# Fitting a helical minibinder to a Pediococcus HTH protein

How does a small protein grip a surface where oily side chains lie among charged ones? It must shield leucines and aromatic rings from water while leaving nearby acids either solvated or paired. That is the problem posed by our target, an HTH domain-containing protein from Pediococcus.

Target sequence: MYKTDLLEKNQQNLFKILEILYLDGNPVTKQSLTKKLKISPATLKRYLEDLNEDVQPLVDENKVEIKIEANTASFKNTQKLCT

Starting minibinder: SSSREVFREVLEYVAKRTIRKAVPILTEIAEERLEEARAAAAGDEEALAEIEEELREAGEMIYAQYRRFHKRINEILRRVEEEEEEEEEEEERR

Predicted complex (target, then binder):
Amino acid sequence: MYKTDLLEKNQQNLFKILEILYLDGNPVTKQSLTKKLKISPATLKRYLEDLNEDVQPLVDENKVEIKIEANTASFKNTQKLCT
Amino acid sequence: SSSREVFREVLEYVAKRTIRKAVPILTEIAEERLEEARAAAAGDEEALAEIEEELREAGEMIYAQYRRFHKRINEILRRVEEEEEEEEEEEERR
């Protein structure tokens, strides 16, 4: 059961990242994310990689764009640009 | 509205991926418990009934996890909606 507890904790952190990125509307620094979540930069890197993989079907449909750059991450609803 | 619905889809995809990762872990744990119980039982019918109950419990853990994720998604969407409504009210006052 402890292995599934870690999965659930990771899922909660992915949700926190998504909420932060969605509400900001501008690129957020990775340093800000590590401080808010109280995680290491290496852990954040893994979370962002997981997130990018998880939402790839929506990216392929041009519904969202997640950009992971050297120092920032951002989320955009690209359907908003088409209307 | 449309933006929040896309955001809901993103949250749901993340939750579905987490459940997909959990299934093989729960399956492996159940198989380990079954092997341990079978070795200890050595033909004991009461022990076999206990094994069946542990398999059922593993399935229920997956459903419980799904219910928790759905609740979290709804909580996040409520917070996002409230924040967007506050921004709209501030713009109207300008």

The binder lays two helices against the target. Each round makes replacements in the parent sequence, meaning the best design so far. All structures and outcomes here are predictions from a model, untested by experiment.

## The start of the first helix

Problem: What happens with V6Q and F7I in the binder's first helix and Q65H in its second?

Solution: Computed binding goes down sharply. In the parent sequence, V6 rests against target K63, F7 nestles among target L18, Y22 and F75, and Q65 grazes target T4 and E8. The variant cannot be placed reliably on the target, so the lost ring is only a suspect.

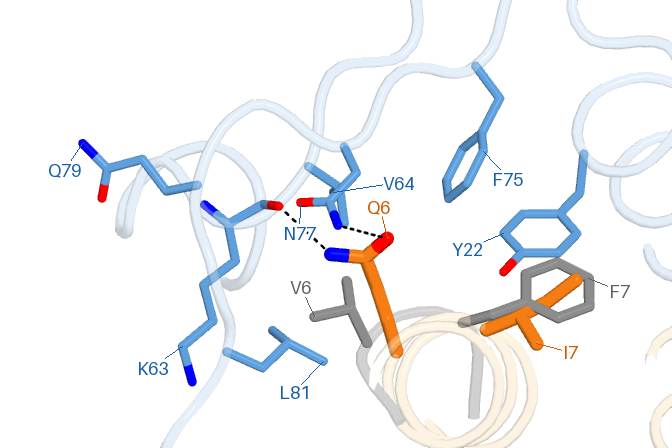
V6Q and F7I are shown with old side chains in gray, new ones in orange, and target residues, including Y22, K63 and F75, in blue. Here and below, any dashes link polar atoms that lie close in one sampled model; some don't hold up in repeat predictions, and the text doesn't count them.

Problem: How does the parent sequence respond to S2N, V6H and V80L?

Solution: This is expected to be a weaker binder. Where V6 simply touches target K63, H6 hydrogen-bonds to that residue's backbone and to target N77. Binder N2 stays peripheral, and L80 keeps the valine's contacts with target Y22 and L23. These contacts do not explain the decline.

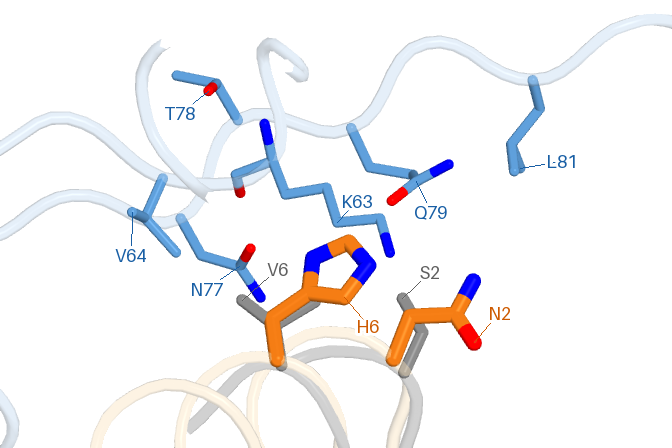
V6H and S2N appear beside target K63, N77 and Q79.

## Along the target's first helix

Problem: What do we get from A22V, L34I and Q65I?

Solution: Computed binding goes up, and this becomes the parent sequence. A22 only brushes target L7, whereas V22 settles against target T4 and L7. Binder I65 meets target E8 more fully than glutamine does, and position 34 has no lasting contact either way. Branched hydrocarbon plausibly fills spare room, though no replacement is isolated.

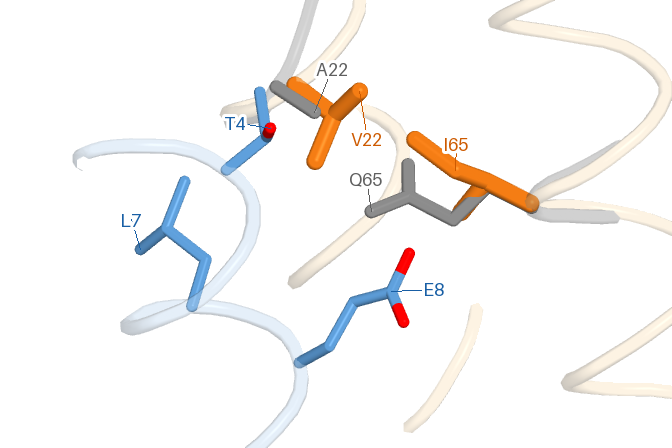
A22V and Q65I are drawn with target T4, L7 and E8.

Problem: Do L11M and E83Y change the picture?

Solution: Predicted binding is about the same, so the parent sequence stays. L11 touches target F15 and L18, while M11 keeps only the former. Binder Y83 lies on target L23, as the glutamate does. Nearby contacts come and go, perhaps cancelling out.

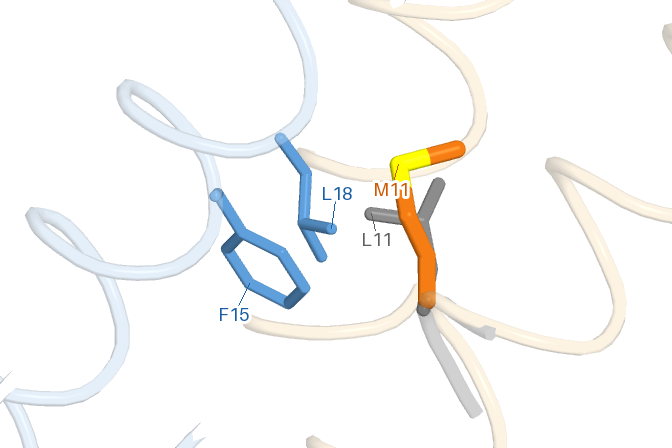
L11M is shown with target F15 and L18.

Problem: What about V14L together with R33Q?

Solution: Computed binding holds level, and neither is kept. Binder position 14 leaves target L14 and F15, retains target D54 and reaches target V55, which looks like an even trade. Q33 gives up only a faint contact with target M1.

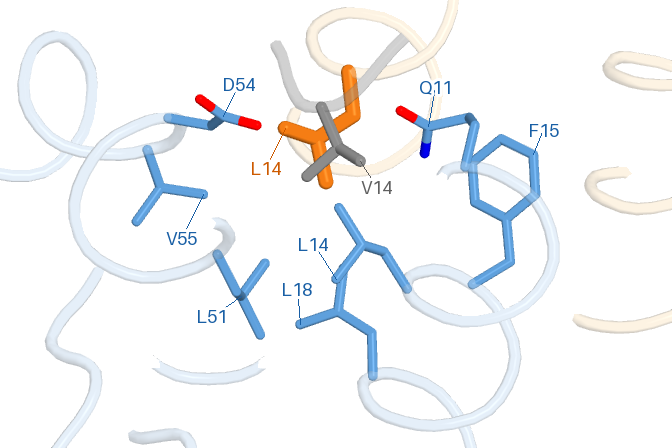
V14L appears among target L14, F15, D54 and V55.

## The aromatic patch

Problem: Where do S3D, F7L and R68Y take us?

Solution: Together they are expected to hurt badly. Binder L7 keeps target Y22 and F75 but no longer reaches target L18. Binder position 3 switches its hydrogen bond from target Y22 to N77, and Y68 exchanges a salt bridge with target E8 for a hydrogen bond to target Q12. Reduced burial and lost charge pairing may both contribute.

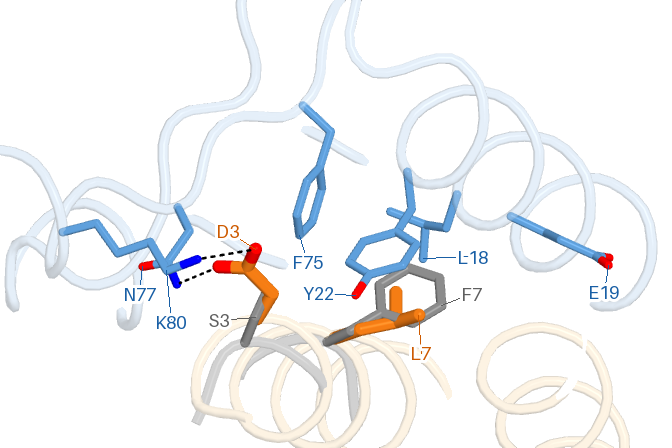
F7L and S3D are drawn near target L18, Y22, F75 and N77.

Problem: Suppose the replacements are F7W and R68L. What follows?

Solution: We get a far weaker predicted binder, with no dependable bound arrangement. Tryptophan may be too bulky for the space F7 occupies between target L18, Y22 and F75. However, leucine also cannot reproduce the salt bridge from R68 to target E8, so the causes are entangled.

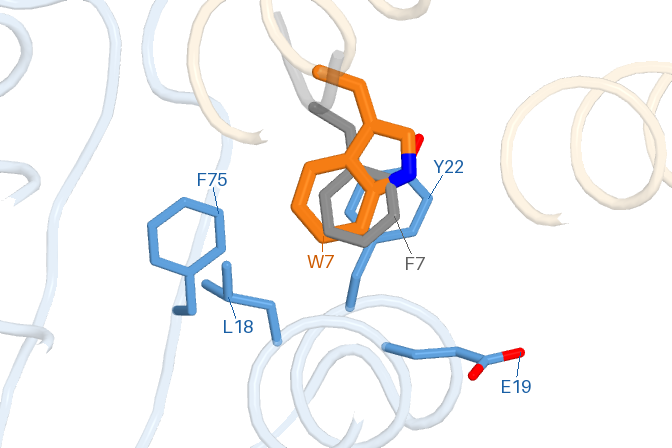
F7W is shown with target L18, E19, Y22 and F75.

## The middle of the first helix

Problem: What is the effect of Y13P with E84Y?

Solution: Computed binding goes down steeply. Y13 covers target P57 and L58, while P13 makes no lasting contact. Proline also lacks the backbone hydrogen that a helix needs and may distort this one. Meanwhile, Y84 loses the glutamate's hydrogen bond to target Y22.

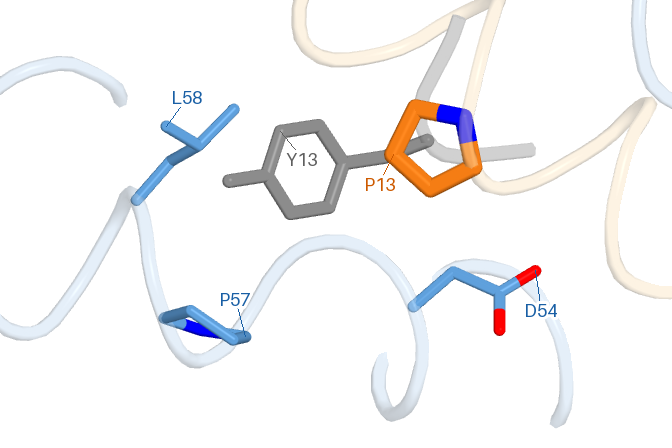
Y13P appears beside target D54, P57 and L58.

Problem: How do Y13L and V14I fare?

Solution: The pair is expected to help, and both enter the parent sequence. L13 keeps the tyrosine's contacts with target P57 and L58 and adds target V55. I14 retains target L14 and F15, trading target D54 for L18 and V55. Together these aliphatic side chains seem to fit the oily strip between the target's helices more closely.

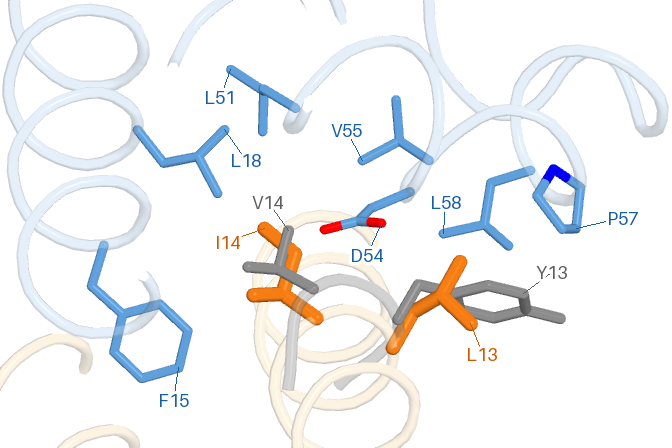
V14I and Y13L are drawn with target F15, L18, V55, P57 and L58.

## The first helix and its polar flanks

Problem: What does a round of F7I, E9G and R17I bring?

Solution: It brings a large fall in computed binding. Of the phenylalanine's partners, I7 keeps only target Y22. G9 loses the salt bridge to target K63, and I17 loses the one to target D54. Every round so far that replaces F7 fares very poorly, suggesting that the ring matters, although it never changes alone.

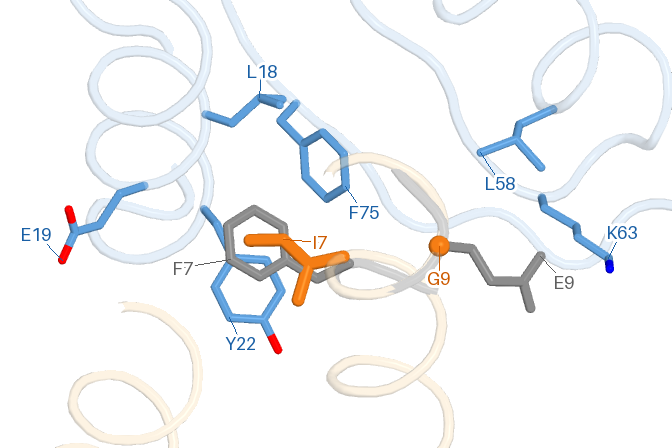
F7I and E9G are shown near target L18, Y22, K63 and F75.

Problem: What should we expect of S3F, I25K and I65G?

Solution: This is expected to be a much weaker binder. F3 spreads over target Y22, F75, K76 and N77 but gives up the serine's hydrogen bond to target Y22. K25 loses the isoleucine's hold on target K3 and T4, and G65 drops a marginal contact with target E8. Glycine may also loosen the helix.

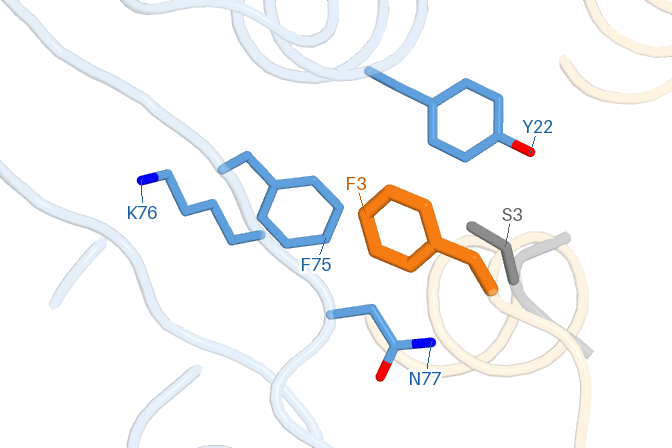
S3F appears with target Y22, F75, K76 and N77.

Problem: What comes of introducing arginines through K21R and E35R?

Solution: Predicted binding is essentially unchanged, and the parent sequence stands. R21 lies along target L7, like the lysine, and adds a salt bridge to target D54. Binder position 35 remains off the interface. An exposed ion pair may earn little because water already satisfies both charges.

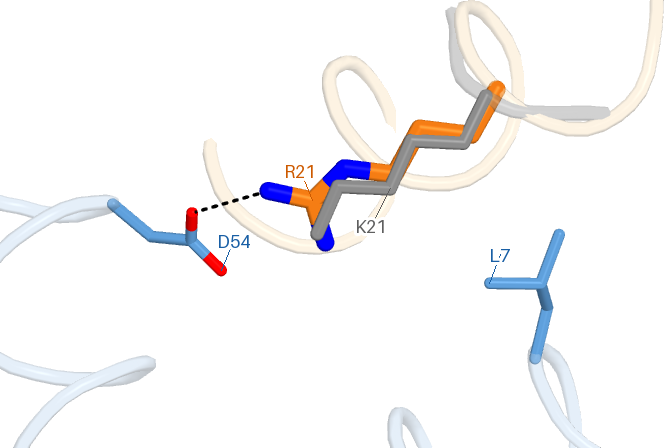
K21R is drawn with target L7 and D54.

Problem: Which way do V6L and A15K move the design?

Solution: Computed binding goes down. L6 keeps target K63 and N77 and swaps target Q79 for V64, while K15 loses the alanine's light touch on target F15. Binder S3 redirects its hydrogen bond from target Y22 to N77, so leucine may be nudging this end of the helix.

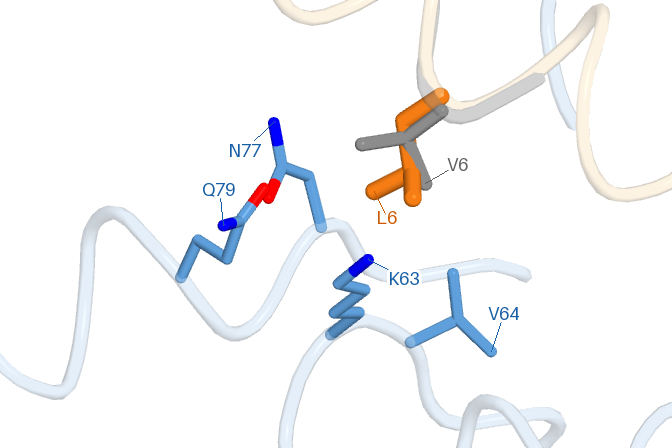
V6L is shown beside target K63, V64, N77 and Q79.

## The hydrophobic center and its neighbors

Problem: How much do S1N, V10A and E83A matter?

Solution: Computed binding scarcely moves, and none is carried forward. V10 touches target L18, L58 and F75, whereas A10 reaches only the last. A83 largely withdraws from target L23, and binder position 1 stays free. The lost contacts appear dispensable or compensated.

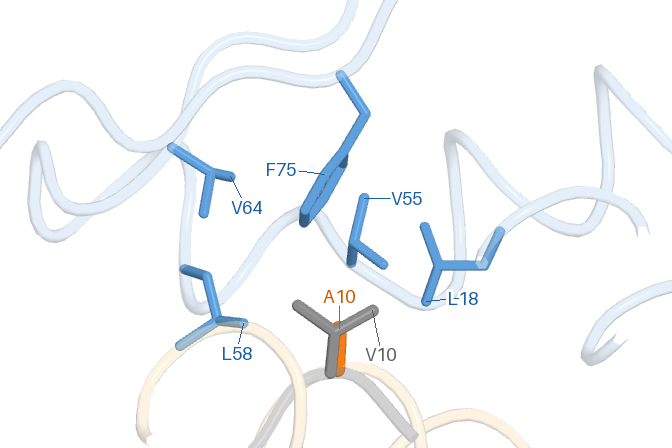
V10A appears among target L18, L58 and F75.

Problem: What if V10A comes with K21R and F69A?

Solution: This is expected to be a stronger binder, and it becomes the parent sequence. A10 again keeps only target F75, and R21 stays on target L7. F69 presses against target E8 and Q11, while A69 merely skims target Q11 and F15.

The contacts offer no clear explanation. Since V10A and K21R each appear in a neutral round, removing a bulky ring from polar surroundings may let the helices settle, but the gain belongs to the combination.

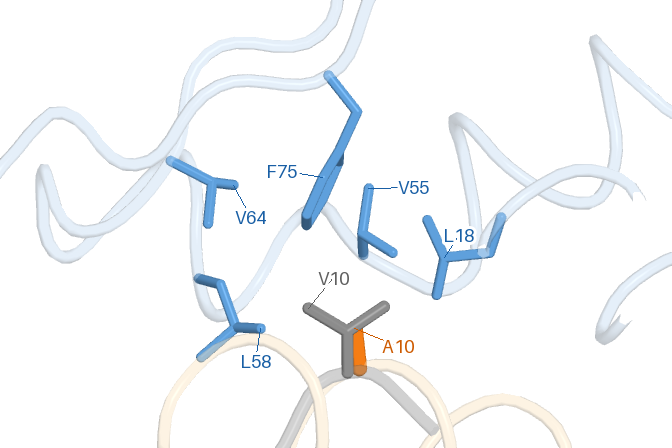
V10A is drawn with target L18, V55, L58, V64 and F75.

Problem: On this parent sequence, what do V6L, A15K and I25V do?

Solution: They are expected to hurt. L6 adds target N77 to the valine's partners, target K63 and V64. V25 keeps target K3 and adds target T4, and binder position 15 remains marginal. Elsewhere, salt bridges to target K63 and D50 disappear and one to target E53 forms, hinting at a less favorable seating.

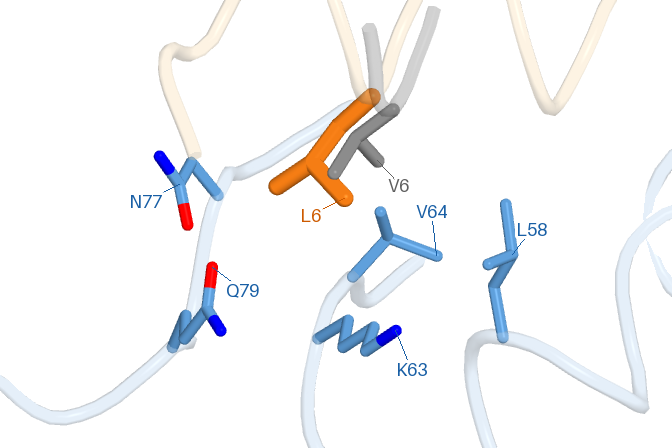
V6L is shown near target K63, V64 and N77.

Problem: And when A15K is combined with L77M and E83A?

Solution: Predicted binding stays about level, so we keep the parent sequence. K15, like alanine, hardly reaches target Q11 and F15. Binder position 77 stays off the interface, and A83 loosens its contact with target L23. Lysine seems tolerated, which casts suspicion on V6L in the rounds containing both.

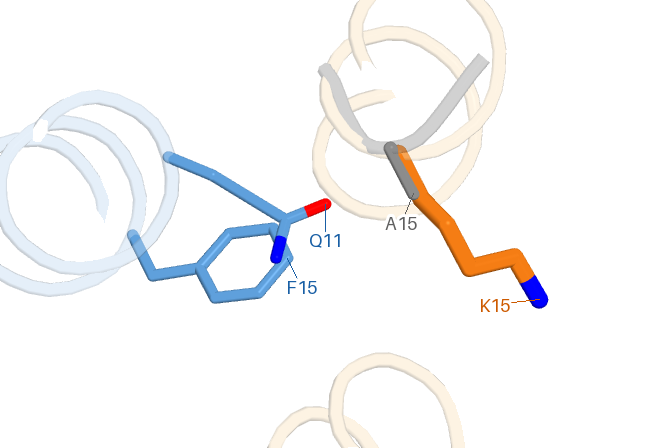
A15K appears beside target Q11 and F15.

Problem: What results from L13H, V22E and A69F?

Solution: Computed binding goes down. H13 keeps target P57 and L58 but offers them a more polar surface. Binder position 22 shifts from target T4 to L7, bringing a charge beside hydrocarbon. The restored F69 leans on target Q11, which loses its hydrogen bond with binder T18 and gains one with binder R72. Any of these could contribute.

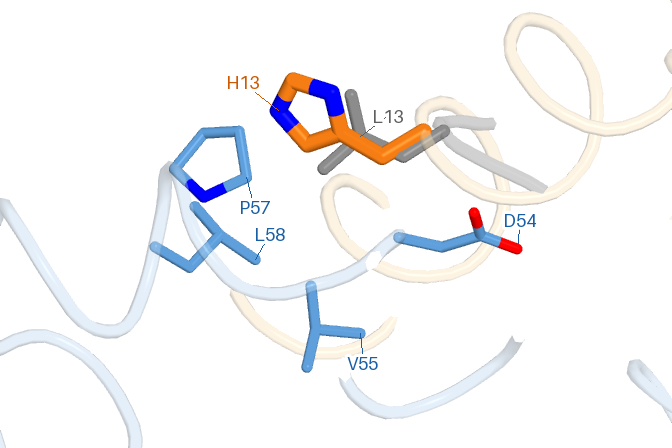
L13H is drawn with target D54, V55, P57 and L58.

## The whole interface

The best design carries A22V, L34I and Q65I, then Y13L and V14I, then V10A, K21R and F69A. It is expected to be a far stronger binder than the starting design, and its interface is predicted with confidence.

Final sequence: SSSREVFREALELIAKRTIRRVVPILTEIAEERIEEARAAAAGDEEALAEIEEELREAGEMIYAIYRRAHKRINEILRRVEEEEEEEEEEEERR

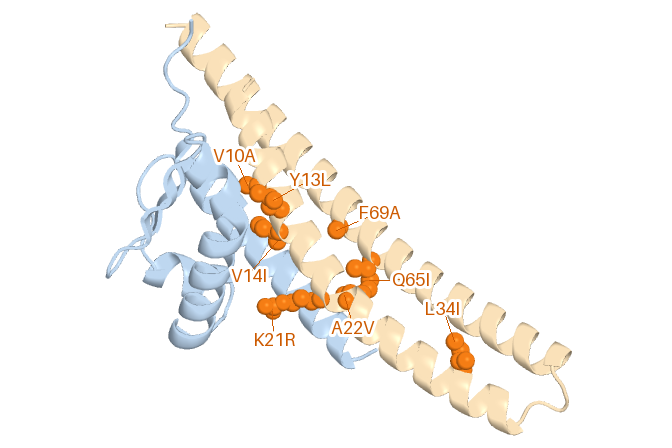
The final complex shows the target in pale blue and the binder in pale orange, with side chains that differ from the start as orange spheres.

So what does this target want? The predictions favor a hydrophobic stripe on the binder's first helix: F7 against target L18 and Y22, L11 and I14 around target F15, and L13 over target P57 and L58. Alanine suffices at position 10, and branched V22 and I25 cover the target's N-terminal end. On the second helix, I73 and I76 also enclose target F15, I65 meets target E8, and a small residue appears to suit position 69.

Around this core, the favored design pairs charges: R17 with target D50 and D54, R68 with target E8, R79 with target E19, and E9 with target K63. Binder T18 and E84 hydrogen-bond to target Q11 and Y22, respectively.

Because the replacements come in groups, lessons about single positions remain inferences. With that caution, the predictions favor keeping phenylalanine at binder position 7 and compact valine at position 6, preserving the salt bridges, and avoiding proline or glycine within the helices.